Biochemist: How does a nanobody grip a site where exposed hydrophobic side chains lie among both acids and bases? The target is a ChsH2 rubredoxin-like zinc ribbon domain-containing protein from an unclassified Cenarchaeum.

Target sequence: MSFEERLKQGEFCVAYCNNCDTVMWPHSSLCSKCFLNTRLIPSTKHGTLLEYSSQNGVIFCVCRMGDMDVMGRLLSQCAEGSPVYLSRCGMRDNAPFFEFTPEQT

Starting nanobody: QVQLVESGGGMVQPGGSLRLSCAASGFSFSDGGMAWVRRAPGKGPEWVSTISEDGPQTYYADSVKGRFTISRDNAKNTLYLQMNSLKPEDTALYYCARGESKDANEPPFISTYWGQGTQVTVSS

Co-folded model of the target and the binder:
């Protein structure tokens, strides 16, 4: 099942290279270091808010999830550096989307 | 594998122009919308513009309306941003991404498929 097919089901899975012990982000079926095939593994849903901005009542953000910087939408405002949770992901009109909420500490 | 490679950035004086390009590969470029997003020091990501998969529907943030023009060439898998009348506040790292627009008054969904960016610096 592909990365996009997993996202359509609300599942965030990431490409992982067993040989290099590293995640390929943005998604790639091939490892950029050794060129072996990656496999999909479930991602953490926990992250840290790196940056955000508001436009027309929508908050865009970048969140660090493990070694990945993931762009998405923040559903309610919190300070930079706050823990966040990936509350929903999917595909909309052939584009991935990610939604984050502040995580209770 | 998805790749987005931005180019065309540089240093310009206020009132100048630049044209950004984004070469796309590893996905079906023509099957979805594309967007430009920018990141400036001390600010979060800001949506700039979105274009529909066929190119007739274009959307712009209020801060760039009338100055920037988004376009695409589906035969070349390339997205463009023509930036005219540049201002110091346009200084940022510009990224292309997959994006979808539902309403001219709302920023679209922006995907996580984005490149390394191209730097635009507007200063005298």
């Amino acid at each position: 099942m592909s990365f996009e097919e997993r996202l359509k089901q609300g599942e965030f899975c990431v490409a992982y290279c067993n040989n290099c012990d590293t995640v390929m982000w943005p998604h790639s079926s091939l490892c950029s270091k050794c060129f072996l095939n990656t496999r999909l593994i479930p991602s953490t849903k926990h992250g840290t808010l790196l940056e955000y901005s508001s436009q027309n009542g929508v908050i865009f953000c970048v969140c660090r999830m493990g070694d990945m910087d993931v762009m998405g939408r923040l559903l309610s405002q919190c300070a930079e550096g706050s823990p966040v949770y990936l509350s929903r992901c999917g595909m909309r009109d052939n584009a991935p989307f990610f939604e984050f909420t502040p995580e209770q500490t | 594998q998805v790749q987005l490679v931005e180019s065309g950035g540089g240093m310009v004086q206020p009132g100048g122009s630049l044209r950004l390009s984004c070469a796309a590969s590893g996905f079906s470029f023509s099957d979805g919308g594309m967007a430009w997003v920018r990141r400036a020091p001390g600010k979060g990501p800001e949506w700039v513009s979105t274009i529909s998969e066929d190119g007739p529907q274009t959307y712009y943030a209020d801060s760039v309306k009338g100055r920037f023009t988004i376009s695409r060439d589906n035969a070349k898998n390339t997205l463009y941003l023509q930036m005219n009348s540049l201002k110091p506040e346009d200084t940022a790292l510009y990224y292309c991404a997959r994006g979808e627009s539902k309403d001219a008054n709302e920023p679209p969904f922006i995907s996580t498929y984005w490149g390394q960016g191209t730097q635009v610096t507007v200063s005298s």

Structural biologist: It starts by using its framework and CDR3 loop. Numbering each chain sequentially, framework Pro45 and Trp47 cover target Phe60, while Val37, Trp114 and CDR3 Ile110 meet target Met71. All structures and binding changes here are computed, not measured.

Biochemist: Does R98M/F109Q retain, exceed or fall short of the starting binding?

Structural biologist: It is predicted to retain it. In CDR3, Met98 rests against target Ala95 as arginine did. Gln109 gives up phenylalanine's contact with target Phe97 but hydrogen-bonds to Arg73, perhaps an even trade. The start remains the working design.

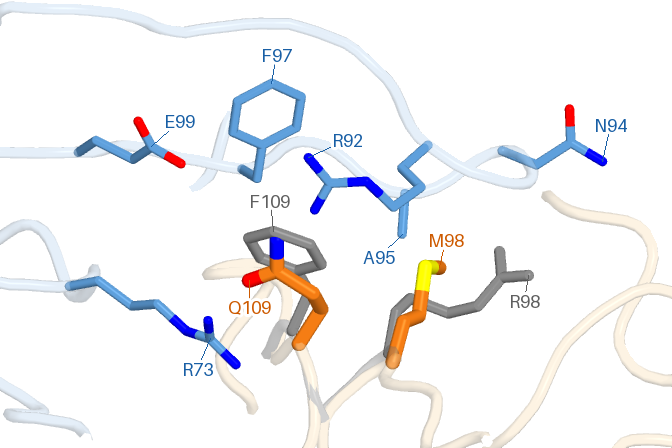
R98M/F109Q near target Arg73, Ala95 and Phe97, with old side chains gray, new ones orange and target residues blue. In every panel, a dashed line is a polar contact in that particular model; the text follows the consensus of the predictions, so the two can differ.

Biochemist: Does binding drop with I110V/T112R?

Structural biologist: Yes, predicted binding drops. These CDR3 positions originally touch target Met71, with Thr112 also reaching Trp25 and Phe98. The variant cannot be placed reliably, and neither substitution can be blamed alone.

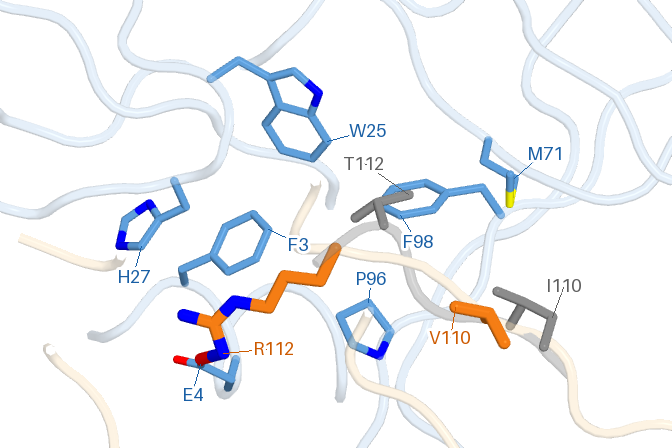
I110V/T112R with target Trp25, Met71 and Phe98.

Biochemist: What is the net effect of I110D?

Structural biologist: A predicted gain in binding. Position 110 exchanges its hydrophobic contact with target Met71 for salt bridges to Arg73 and Arg92, suggesting that an acid suits this basic patch. Elsewhere, binder Arg98 pairs with target Glu4, and binder Phe109 leaves target Arg92 and Phe97 for Phe60. This becomes the working design.

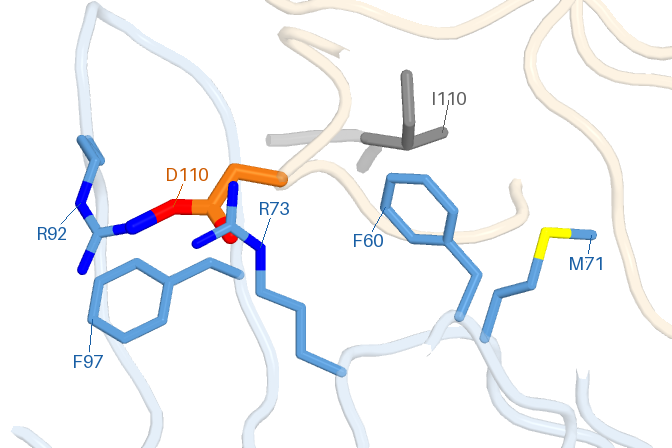
I110D with target Met71, Arg73 and Arg92.

Biochemist: Which way does P108L move binding?

Structural biologist: Downward, in the prediction. CDR3 Pro108 has no persistent partner, whereas leucine leans on target Arg92. That added contact doesn't explain the loss; proline's rigidity may help shape the loop.

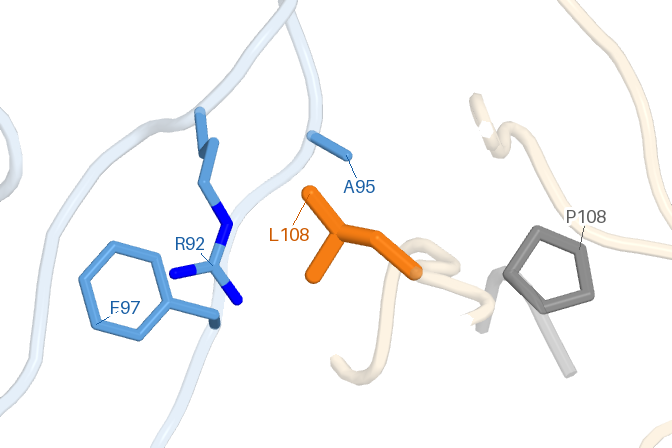
P108L with target Arg92, Ala95 and Phe97.

Biochemist: How does E106Q/T112G compare with the working design?

Structural biologist: It retains about the same predicted binding and is not kept. CDR3 Glu106 has no regular contact, and glutamine only grazes target Arg73 and Arg92. Thr112 touches target Pro96 and Phe98; glycine swaps its backbone hydrogen bond with Pro96 for one with His27. Binder Tyr113 gains a hydrogen bond to target Glu4, possibly compensating.

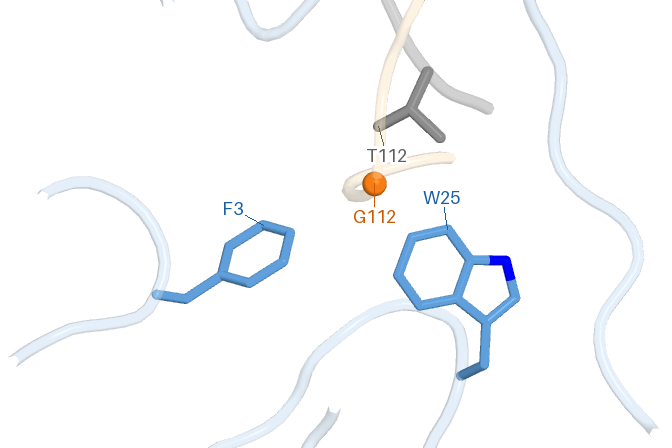
T112G near target Phe3 and Trp25, with the old binder laid onto the new pose.

Biochemist: Does binding fall with P108L/F109E?

Structural biologist: Yes, predicted binding falls steeply, with no dependable pose. Besides the proline, this removes the ring lying against target Phe60 and Met71, though this step cannot separate the two effects.

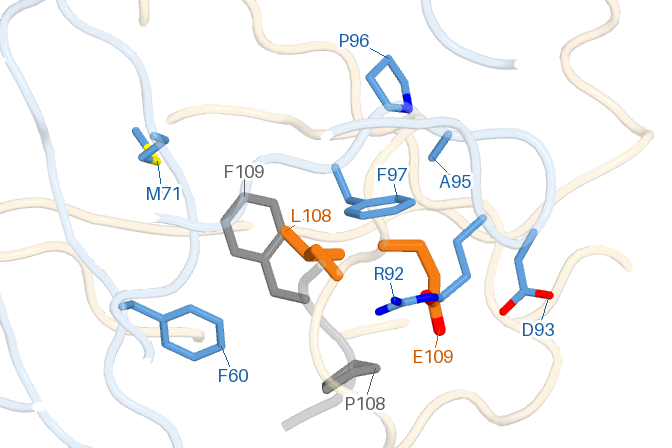
P108L/F109E laid onto the earlier pose, near target Phe60, Met71 and Arg92.

Biochemist: What does G32Y do overall?

Structural biologist: It brings a large loss in modelled binding. Gly32, in CDR1, has no stable target contact, and the variant's placement is uncertain, so contacts offer no explanation. Tyrosine may be too bulky, or the backbone may need glycine's flexibility.

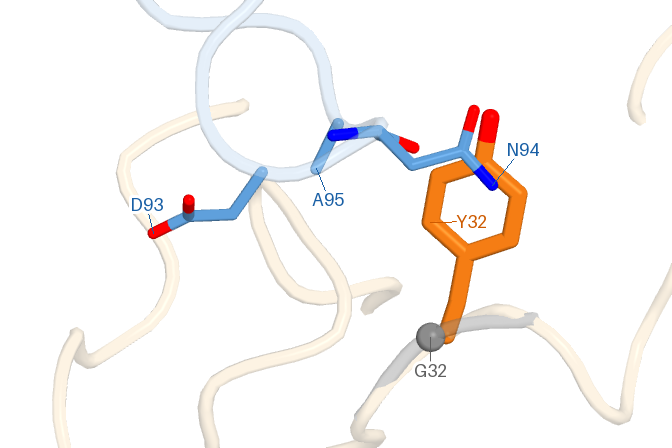
G32Y laid onto the earlier pose, near target Asp93, Asn94 and Ala95.

Biochemist: In which direction does F109E/T112G take binding?

Structural biologist: Sharply downward, as computed, leaving no trustworthy pose. The side chains touching target Phe60, Met71, Pro96 and Phe98 from these positions are replaced. Since Gly112 is tolerated alongside Gln106, Glu109 is the likelier cause.

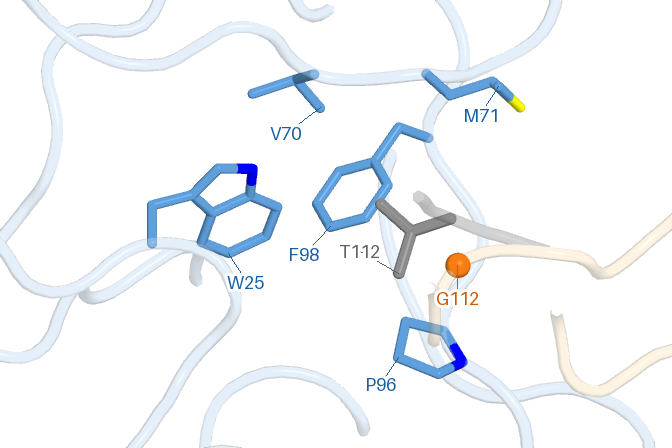
T112G with target Trp25, Pro96 and Phe98.

Biochemist: Does P107D match, exceed or fall short of the working design?

Structural biologist: Its predicted binding falls far short. CDR3 Pro107 sits against target Phe60, and the variant has no reliable placement. Aspartate probably both loosens the loop and puts charge beside an aromatic ring.

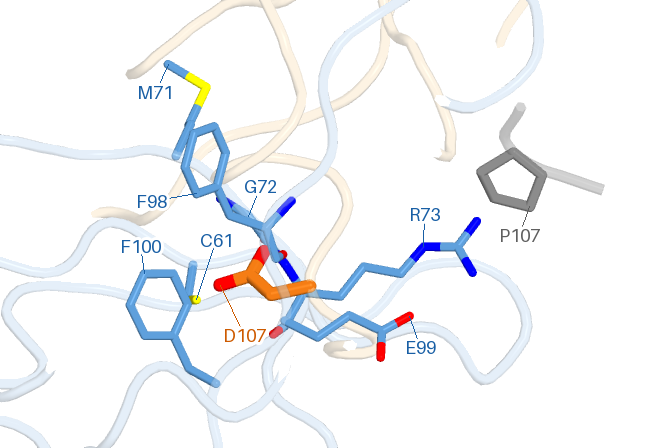
P107D laid onto the earlier pose, with target Met71, Arg73 and Phe98.

Biochemist: Does binding drop with F109E alone?

Structural biologist: Yes, heavily in the prediction, and no convincing complex emerges. This substitution is thus enough to account for the earlier losses involving it. Target Phe60 and Met71 presumably suit a ring far better than a carboxylate, which is costly to strip of water. Neutral glutamine is tolerated in the first step, albeit in another background, so charge may matter more than ring loss.

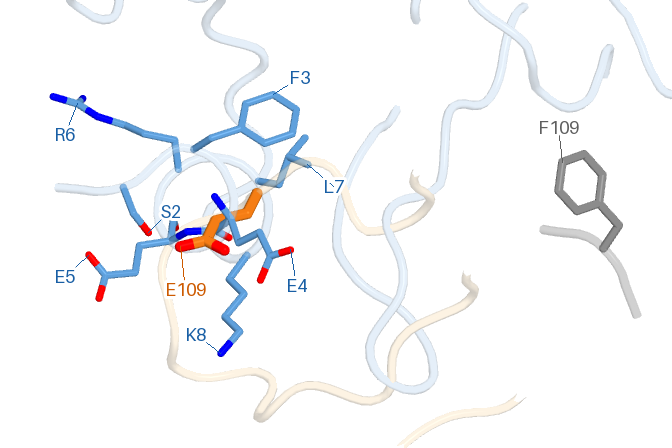
F109E laid onto the earlier pose, with target Phe3, Glu4 and Leu7.

Biochemist: What is the net effect of R98K/D110E?

Structural biologist: A large gain in predicted binding, making this the working design. Lys98 loses arginine's salt bridge to target Glu4 and merely brushes Asn94 and Ala95. Glu110 keeps the bridge to target Arg92 but not Arg73. However, the pose shifts: framework Arg39 settles against target Glu51 and pairs with Asp69, though it also nears Arg64. Binder Glu100 no longer sits close to the like-charged target Asp93. The gain may come from this rearrangement, and neither substitution can take sole credit.

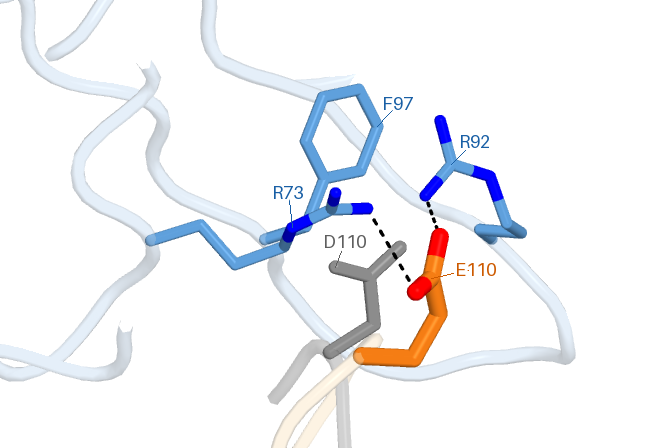
D110E with target Arg73, Arg92 and Phe97.

Biochemist: Which way does P108L/F109E move binding in this background?

Structural biologist: Far downward, by prediction, without a credible pose. Pro108 still lacks a steady partner and Phe109 still covers target Phe60, so the same concerns about loop shape and buried charge plausibly apply.

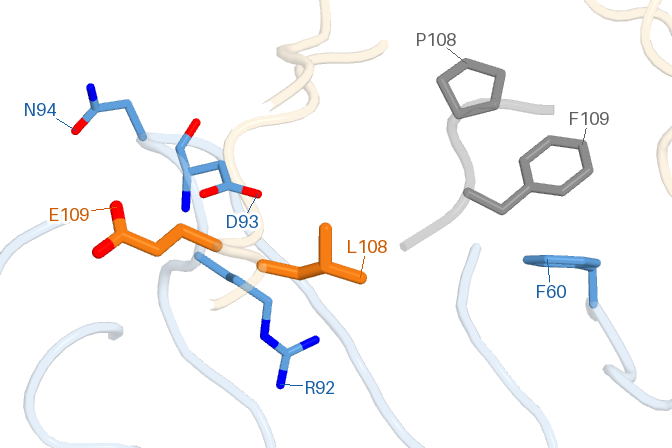
P108L/F109E laid onto the earlier pose, near target Phe60 and Arg92.

Biochemist: Does E106Q/T112G retain, exceed or fall short of the current binding?

Structural biologist: It falls far short in the prediction. Glu106 now hydrogen-bonds to target Asn56, and glutamine loses that link. Gly112 forfeits the backbone bond to target Pro96 and only skims the surface. The pose shifts, and binder Arg39 loses its packing against target Glu51. A pair tolerated earlier seems costly once the interface has rearranged.

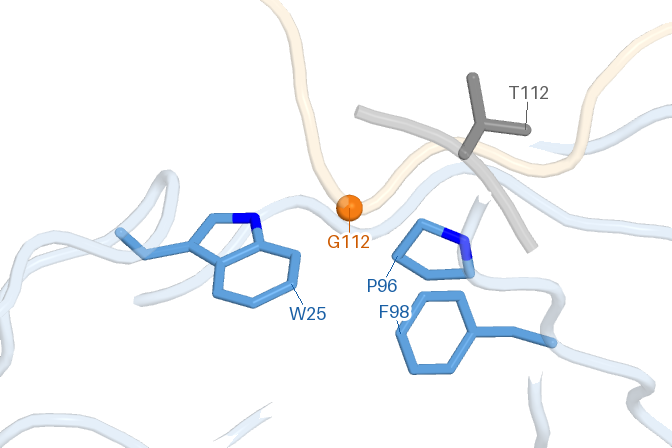
T112G near target Trp25, Pro96 and Phe98, with the old binder laid onto the new pose.

Biochemist: Does E110W lower binding?

Structural biologist: Yes, modelled binding drops greatly. Tryptophan lies against target Phe60 and Met71 but sacrifices the Arg92 salt bridge. As with the original isoleucine, hydrophobic contact here appears to be worth less than charge pairing.

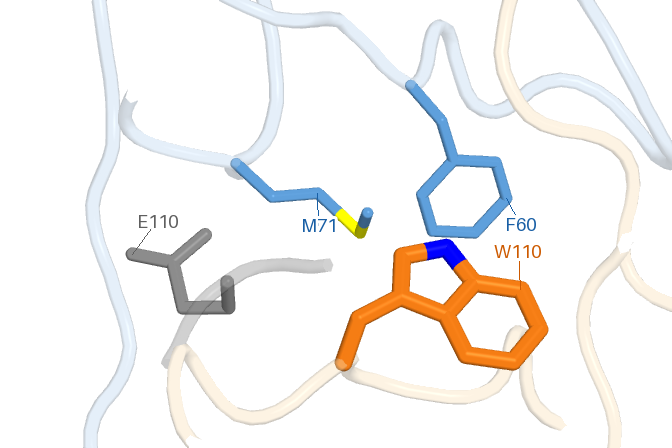
E110W near target Phe60 and Met71, with the old binder laid onto the new pose.

Biochemist: What is the net result of P107D/F109E?

Structural biologist: A large predicted loss, with no well-defined complex. Pro107 now contacts target Gln55, and Phe109 contacts Phe60. Each acid is harmful alone in the earlier background, so both may contribute.

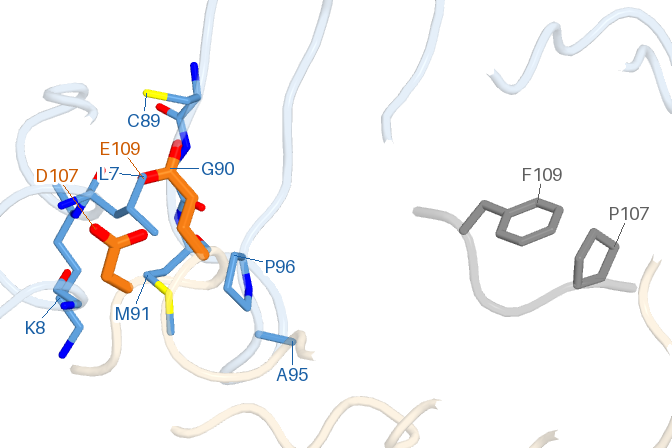
P107D/F109E laid onto the earlier pose, with target Lys8, Met91 and Pro96.

Biochemist: In which direction does D103S shift binding?

Structural biologist: Neither: predicted binding stays about level. Neither aspartate nor serine at this CDR3 position keeps contact with the target, and the substitution is not adopted.

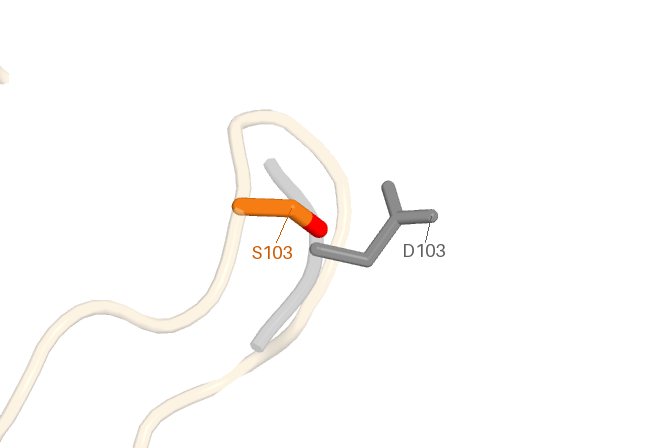
D103S, with no target residue close enough to draw.

Biochemist: Which design comes out best overall?

Structural biologist: The one carrying R98K/I110E relative to the start. It is predicted to bind far better, with a confidently modelled interface.

Final sequence: QVQLVESGGGMVQPGGSLRLSCAASGFSFSDGGMAWVRRAPGKGPEWVSTISEDGPQTYYADSVKGRFTISRDNAKNTLYLQMNSLKPEDTALYYCAKGESKDANEPPFESTYWGQGTQVTVSS

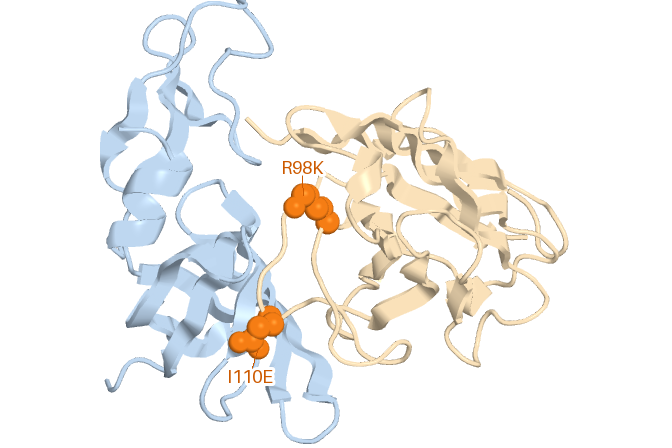
The final complex, with the target pale blue, the binder pale orange and the R98K/I110E side chains as orange spheres.

Biochemist: So what does this target want from a binder?

Structural biologist: The predictions favor an acid at binder position 110 facing target Arg92, best as glutamate together with Lys98. Next door, they favor Phe109 against target Phe60, with prolines at 107 and 108. Binder Glu106, the Thr112 backbone and Tyr113 supply hydrogen bonds to target Asn56, Pro96 and Glu4, respectively.

The framework also contributes, though no step varies it: Arg39 pairs with target Glu51 and Asp69, Pro45 covers target Phe60 through Val62, and aromatic Tyr95 and Trp114 meet target Met71.

In the binder, the predictions argue against acids at 107 or 109, leucine at 108, hydrophobic residues at 110, tyrosine at 32, and E106Q/T112G in the final pose. Negative charge needs precise placement: it is favored at 110 and strongly disfavored just one residue earlier.